# Substitutions in an antibody Fv against a Rap1a domain protein

A loop tyrosine, surrounded by antibody side chains, marked the largely helical site on the target, a Rap1a immunity protein domain-containing protein from Terriglobia. All structures and binding outcomes described here were computed predictions, and none was measured.

Target: MRHLPRLLMLVTIVSCPAAEQMKVGDLYKMCTSSNQIDKTACSFYVLGVFEGAGLGAGAVRDKSGTFRELKDKPFCVPEGLSSAAMELVVKMKMGEDLAVYPQDREMPAVSFVIGVIVHEFPCQKAN

Starting Fv: VH: EVQLQQSGAEIVRSGASVKLSCAASGFTYDDLYIHWVKQRPEQGLEWIGWIDIETGKTAYAPKFQGKATMTADTSSNTAYLQLSRLTSEDTAVYFCNGVGQSDDGEPLNYWGQGTTLTVSS VL: DVLMTQTPLSLPVSLGDQASISCRSSQSLLGINGYNLLEWYLQKPGQSPKLLIYKASNRDSGVPDRFSGSGSGTDFTLKISRVEAEDLGVYYCFQVYSGHLTFGGGTKLEIK

In silico complex, binder last:
Amino acid sequence: MRHLPRLLMLVTIVSCPAAEQMKVGDLYKMCTSSNQIDKTACSFYVLGVFEGAGLGAGAVRDKSGTFRELKDKPFCVPEGLSSAAMELVVKMKMGEDLAVYPQDREMPAVSFVIGVIVHEFPCQKAN
Amino acid sequence: EVQLQQSGAEIVRSGASVKLSCAASGFTYDDLYIHWVKQRPEQGLEWIGWIDIETGKTAYAPKFQGKATMTADTSSNTAYLQLSRLTSEDTAVYFCNGVGQSDDGEPLNYWGQGTTLTVSS
Amino acid sequence: DVLMTQTPLSLPVSLGDQASISCRSSQSLLGINGYNLLEWYLQKPGQSPKLLIYKASNRDSGVPDRFSGSGSGTDFTLKISRVEAEDLGVYYCFQVYSGHLTFGGGTKLEIK
């Protein structure tokens, strides 16, 4: 998510902070909030990163500009994994990291969530 | 100035409970975690758990589930460790370790002076 | 449950010697973003522990450059290039990778 579409930039006239990067600290506060709007925002953010990362792995361009699926996927989604289970893992990992390195709250949330996904859902190599 | 001030030494009878405190200053309010660490006489360090001062969320080592209860008072930036059903195995020094950052955003890892608990029979 | 094993248990040295302390974990401590989630602490006699090294190789503020941490995965080393009297005490490694944090058993650095 390095570049906003031109149309999305025009929509920011309605005070959307889409150009600002969500940070781990902000995501964690939403995920642990008692406020239902915040909890829902946490759920959709995590799901969006997960789905976007999955699509990105299937939409890599070669030298000719042709889309190709990655043969060595960076993570493998278990069939039937619930979005609630994914969110719980991400929330737990954020809490564990911030308890030791609170300064990590300034890290990009998208990078952290992808890191959790890659770390927790490795592709099973034979054996 | 960053400081963690722990409560004074305690002598408590077997079977009773005790509540130890750790008052933090010089950390930013909403980014402070307090870890509790046990050290028995002439022995190594054992991690008990952590508490997020702002939210009250906790994590415990399995050995201390049911033995230790961590709480916090956000308004005074103070963490508490309650130990229940004391036995001679609970005789130790208890340290608090503050993990957070300064007003300038510098990462901080500071330790209190320790509280000596003696459990008498 | 991550088991942390330190060697040696006791390390007698002369002042000015180089010292090396080993820490091994029962599983990899390589965490998210490629950092090894291991810390080193020094506890001098009668004092609280003090952080020396975080993320396996980074010195905490104010720690002399004679201290260095290295290693990755399951094997980690703390080195002291020239031991001074103020360095004597017990060294602990501490894994911060899992949700249940664990210390190593300690290595006592003492005069021969």

Numbering is sequential along each chain. Binder residues carry the prefix VH or VL, and all others belong to the target.

At the start, that tyrosine, Tyr101, lay among VL Leu37, VL Tyr54, VL Lys55 and VL Val96 and hydrogen-bonded to VL Glu39. VH covered Leu98, Ala99, Val100 and Pro102, while VL also reached the helix bearing Phe112 and His119. This Fv was the initial working design.

## VL I32D and VL G99R

The modelled interaction became far weaker with VL I32D and VL G99R, and both were dropped. VL Ile32 had rested against Phe112, Gly115, Val116 and His119, whereas VL Gly99 only grazed Glu96. The variant could not be placed reliably on the target. A carboxylate on that largely nonpolar patch may have been costly, as may the loss of a small, flexible glycine.

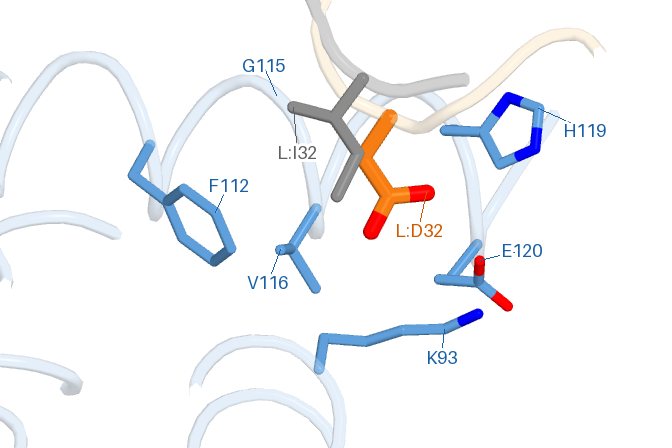
VL I32D is shown near Phe112, Gly115, Val116 and His119, with the old side chain gray, the new one orange and target residues blue. These views use one predicted model apiece and draw its polar contacts as dashes; only those that persist from model to model count as bonds in the text.

## VH K57L and VH V99A

Combining VH K57L with VH V99A left predicted binding about the same. VH Leu57 contacted Tyr28 instead of Thr32, and VH Asp52 gained a hydrogen bond to Tyr28. The shorter VH Ala99 kept Pro102 but lost Val100, so gains and losses may have cancelled. Neither substitution was kept.

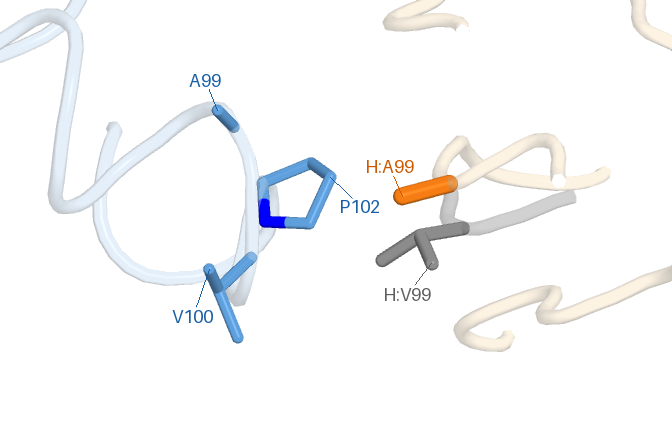
VH V99A is shown with Ala99, Val100 and Pro102.

## VL N33F and VL Y97H

The variant carrying VL N33F and VL Y97H roughly matched the working design in silico and was set aside. VL Phe33 lay against Met107, Ser111 and Phe112, a surface the asparagine had hardly reached. However, VL His97 lost the tyrosine's hydrogen bond and close contact with His119, and VL Tyr54 left Tyr101, possibly offsetting the new packing.

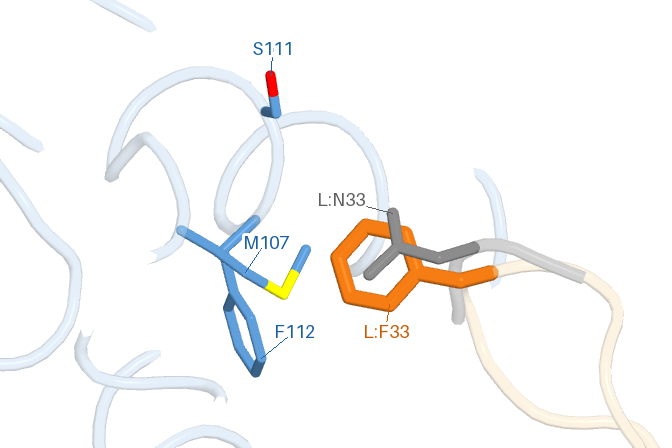
VL N33F appears beside Met107, Ser111 and Phe112.

## VH Q101A and VL L30V

With VH Q101A and VL L30V, the modelled interaction got stronger, and both entered the working design. VH Gln101 had only brushed Gln103 and Arg105, but the alanine settled against Pro102 and Gln103. VL Val30 replaced a marginal contact with a backbone hydrogen bond to His119, while VH Asp31 lost its packing against Arg105. Smaller side chains may have let the loops sit closer, although neither substitution was tested alone.

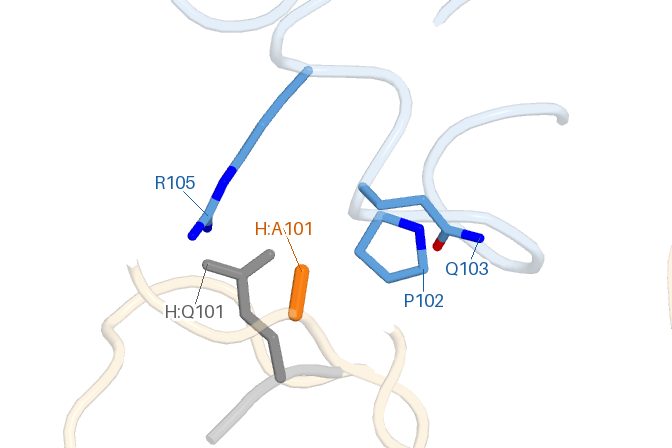
VH Q101A is drawn with Pro102, Gln103 and Arg105.

## VL G99E and VL L101T

Together, VL G99E and VL L101T were expected to hurt binding severely and were discarded. The original residues had lightly touched Glu96 and Val100, respectively, and no dependable pose emerged for the variant. The new glutamate might have been repelled by Glu96. Since the earlier arginine variant also fared badly, a need for glycine's size or flexibility fitted both cases better, though each included another substitution.

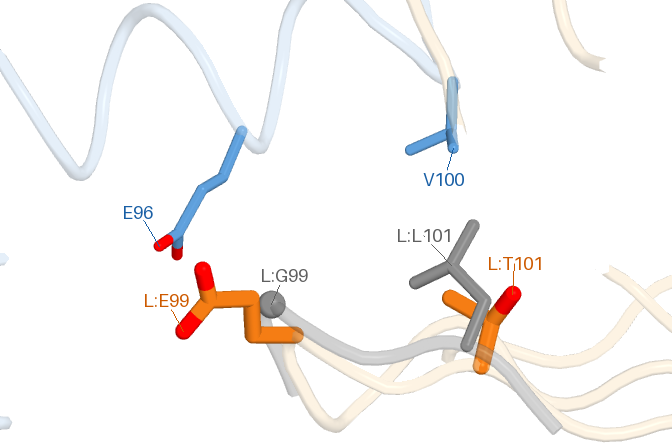
VL G99E and VL L101T are shown with Glu96 and Val100.

## VH K57L and VL Y97L

Pairing VH K57L with VL Y97L made no appreciable difference in silico, and the working design stood. Where the lysine had skimmed Tyr28, VH Leu57 packed against Tyr28 and Met92, and VH His35 and VH Trp50 added contacts nearby. Perhaps balancing this, VL Leu97 lost the tyrosine's contact with His119, and the VL Val30 hydrogen bond disappeared.

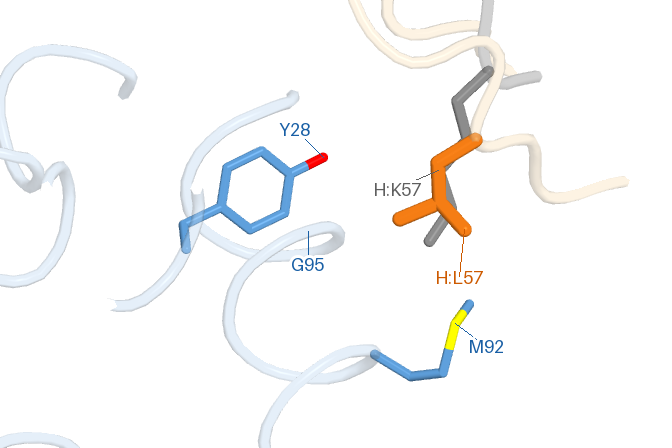
VH K57L appears with Tyr28, Met92 and Gly95.

## VL L38W and VL Y97H

The variant with VL L38W and VL Y97H underperformed in silico and was not retained. VL Leu38 had made no stable target contact, and the tryptophan scarcely reached Tyr101. VL His97 did not engage His119 and VL Val96 lost Tyr101, although VL Gly99 gained a backbone hydrogen bond to Glu96. Because VL Y97H had appeared in a neutral variant, the bulky tryptophan may have contributed by disturbing the residues around Tyr101.

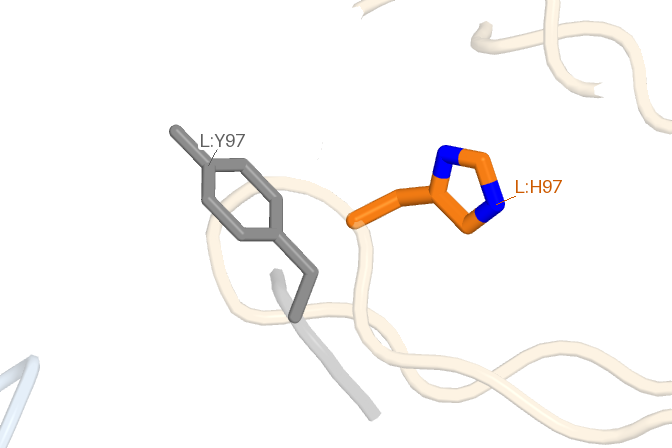
VL Y97H is shown with the old binder laid onto the new pose and no target residue near enough to draw.

## VH T55S and VH K57L

The combination of VH T55S and VH K57L outperformed the working design in silico and was carried forward. VH Ser55 met Thr32, whereas the threonine had lacked a steady partner. VH Leu57 again covered Tyr28 and Met92, VH His35 packed against Ala99, and VH Trp50 gained Gly95 and Glu96. The VL Val30 hydrogen bond was lost. Leucine plausibly suited its aromatic and methionine partners, but its earlier pairings had been neutral. The difference could have come from the serine or from leaving VH Val99 and VL Tyr97 intact.

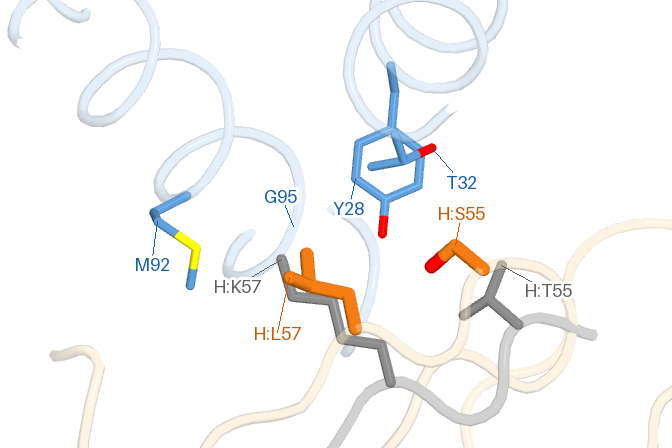
VH K57L and VH T55S are drawn with Tyr28, Thr32, Met92 and Gly95.

## VH G100S and VL I32A

Predicted binding held steady with VH G100S and VL I32A, and neither was adopted. Like the glycine, VH Ser100 merely grazed Pro102. VL Ala32 kept His119 but gave up Phe112, Gly115 and Val116. This tolerance suggested that lost packing alone did not explain the result of the earlier VL I32D variant.

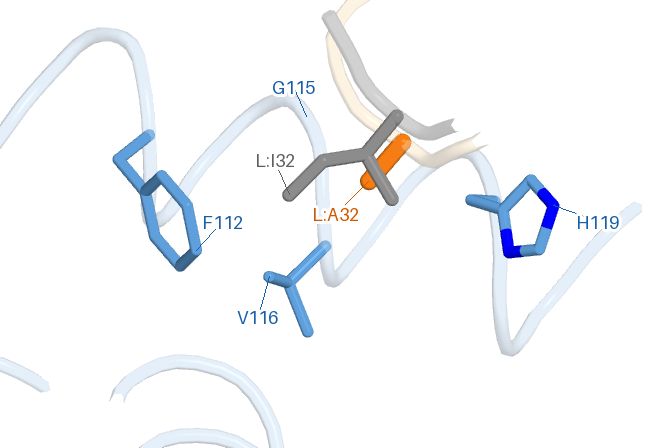
VL I32A is shown beside Phe112, Gly115, Val116 and His119.

## VH V99R and VH P107N

Introducing VH V99R and VH P107N was expected to help binding, and both joined the working design. VH Arg99 preserved the valine's contacts with Val100 and Pro102 and added a hydrogen bond to the Val100 backbone. The proline had hardly touched Gln103, whereas VH Asn107 lay against Tyr101 and Gln103 and bonded to the latter's backbone. VH Ser102 and VH Glu106 also gained backbone hydrogen bonds to Gln103. This polar network apparently outweighed the loss of VL Tyr54 packing and the VL Lys55 backbone hydrogen bond at Tyr101.

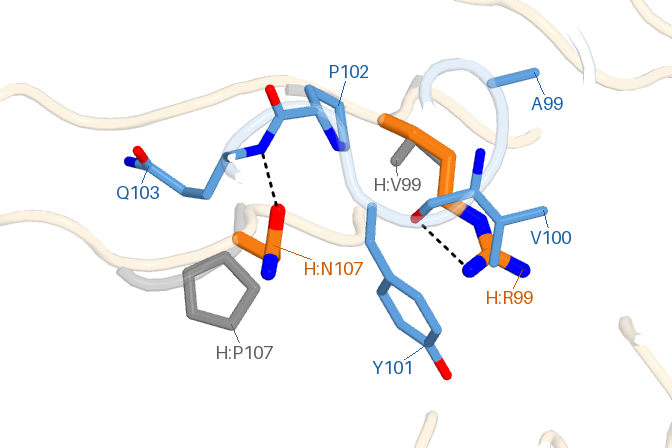
VH V99R and VH P107N appear with the target segment from Ala99 to Gln103.

## VH L57D and VH R99S

After VH L57D and VH R99S, the modelled interaction was much weaker, so neither was kept. VH Asp57 touched Thr32 instead of Tyr28 and Met92, VH Trp50 lost Gly95 and Glu96, and VH Asp52 lost its bond to Tyr28. VH Ser99 still bonded to the Val100 backbone but packed only against Pro102. New backbone hydrogen bonds from VL to His119 and Glu96 did not compensate. As a neutral variant had tolerated the similarly small VH Ala99, charge beside the Tyr28 and Met92 patch seemed the likelier cause.

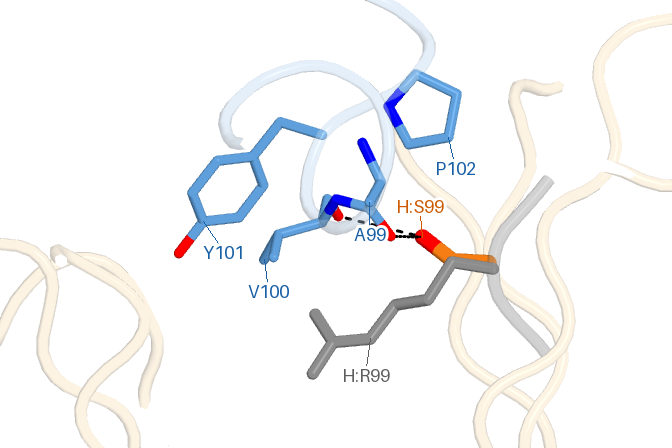
VH R99S is drawn with Ala99, Val100, Tyr101 and Pro102.

## VH S102R and VL L101Y

The pair VH S102R and VL L101Y was expected neither to help nor to hurt, and was left out. VH Arg102 retained the backbone hydrogen bond to Gln103, consistent with little role for the side chain. VL Tyr101 packed more closely against Val100 than the leucine had and bonded to the Glu96 backbone, but VL Val96 lost contact with target Tyr101.

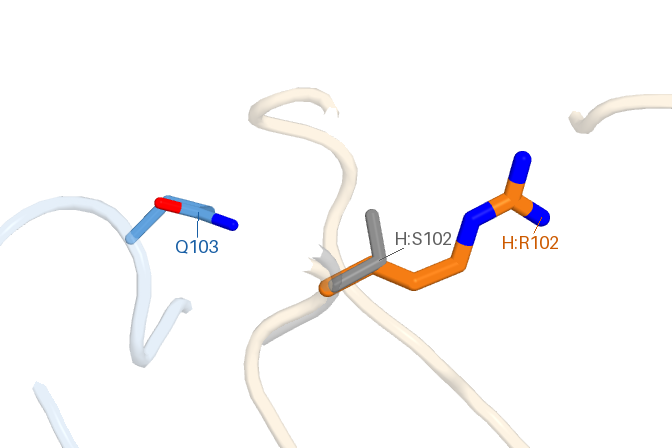
VH S102R is shown next to Gln103.

## VH Y33F and VL Y97I

A variant bearing VH Y33F and VL Y97I performed on a par with the working design in silico and did not replace it. VH Phe33 kept Leu98 and Ala99 while trading Pro102 for Tyr28. VL Ile97 lost the hydrogen bond and packing with His119, and VL Val96 left Tyr101. The contacts did not explain why these losses cost so little.

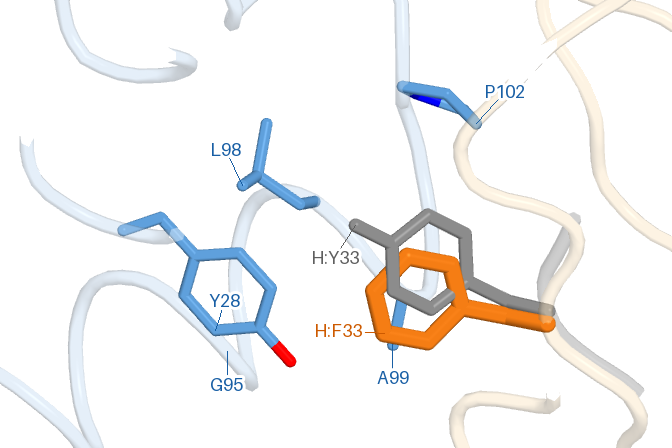
VH Y33F appears with Tyr28, Leu98, Ala99 and Pro102.

## VH D31W and VL I32F

The modelled interaction was essentially unchanged by VH D31W and VL I32F, which were not carried forward. VH Trp31 exchanged salt bridges with Lys29 and Arg105 for packing against those residues, Gly25 and Tyr28. VL Phe32 covered the same residues as the isoleucine. Gains elsewhere at Tyr28 and Lys29 may have been offset by losses at Tyr101, Pro102 and Met107.

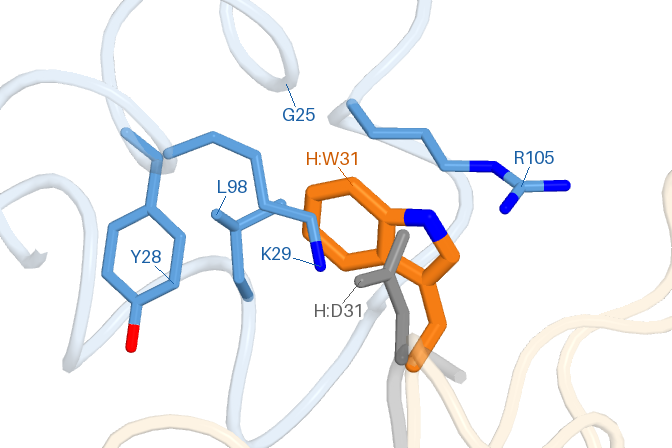
VH D31W is drawn with Gly25, Tyr28, Lys29 and Arg105.

## The resulting design and the target's preferences

The best design combined VH T55S, VH K57L, VH V99R, VH Q101A, VH P107N and VL L30V. It far outperformed the starting Fv in silico, with a confidently predicted interface.

Final Fv: VH: EVQLQQSGAEIVRSGASVKLSCAASGFTYDDLYIHWVKQRPEQGLEWIGWIDIESGLTAYAPKFQGKATMTADTSSNTAYLQLSRLTSEDTAVYFCNGRGASDDGENLNYWGQGTTLTVSS VL: DVLMTQTPLSLPVSLGDQASISCRSSQSLVGINGYNLLEWYLQKPGQSPKLLIYKASNRDSGVPDRFSGSGSGTDFTLKISRVEAEDLGVYYCFQVYSGHLTFGGGTKLEIK

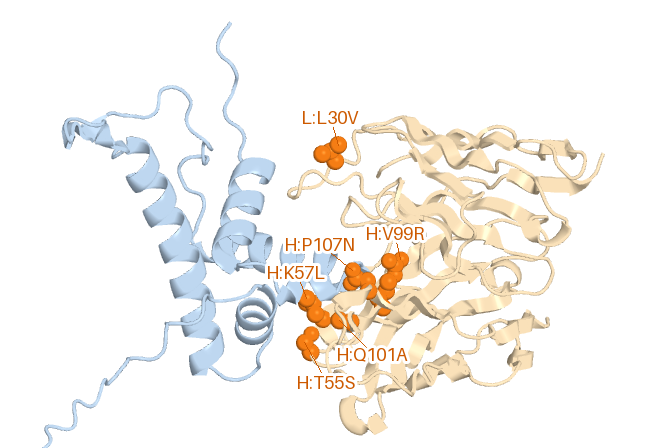
The whole complex is shown with the target pale blue, the binder pale orange and side chains that differ from the start as orange spheres.

The predictions favored close packing and backbone hydrogen bonds along Val100 to Gln103, supplied by the long donor VH Arg99, the polar VH Asn107 and the small VH Ala101. On the neighboring helices, they favored nonpolar VH Leu57 against Tyr28 and Met92, small VH Ser55 beside Thr32, and VH Asp52 bonded to Tyr28. The rings of VH Tyr33, VH His35 and VH Trp50 surrounded Ala99. Tyr101 kept the aliphatic neighbors VL Leu37 and VL Val96 and a polar partner in VL Glu39.

VH positions 31 and 102 and VL position 97 appeared more permissive, and VL position 32 accepted both small and large nonpolar residues. Because substitutions came in pairs, individual preferences remained inferences. Within that limit, the predictions favored keeping VL Gly99 and avoiding aspartate at VH 57 or VL 32, tryptophan at VL 38 and possibly threonine at VL 101.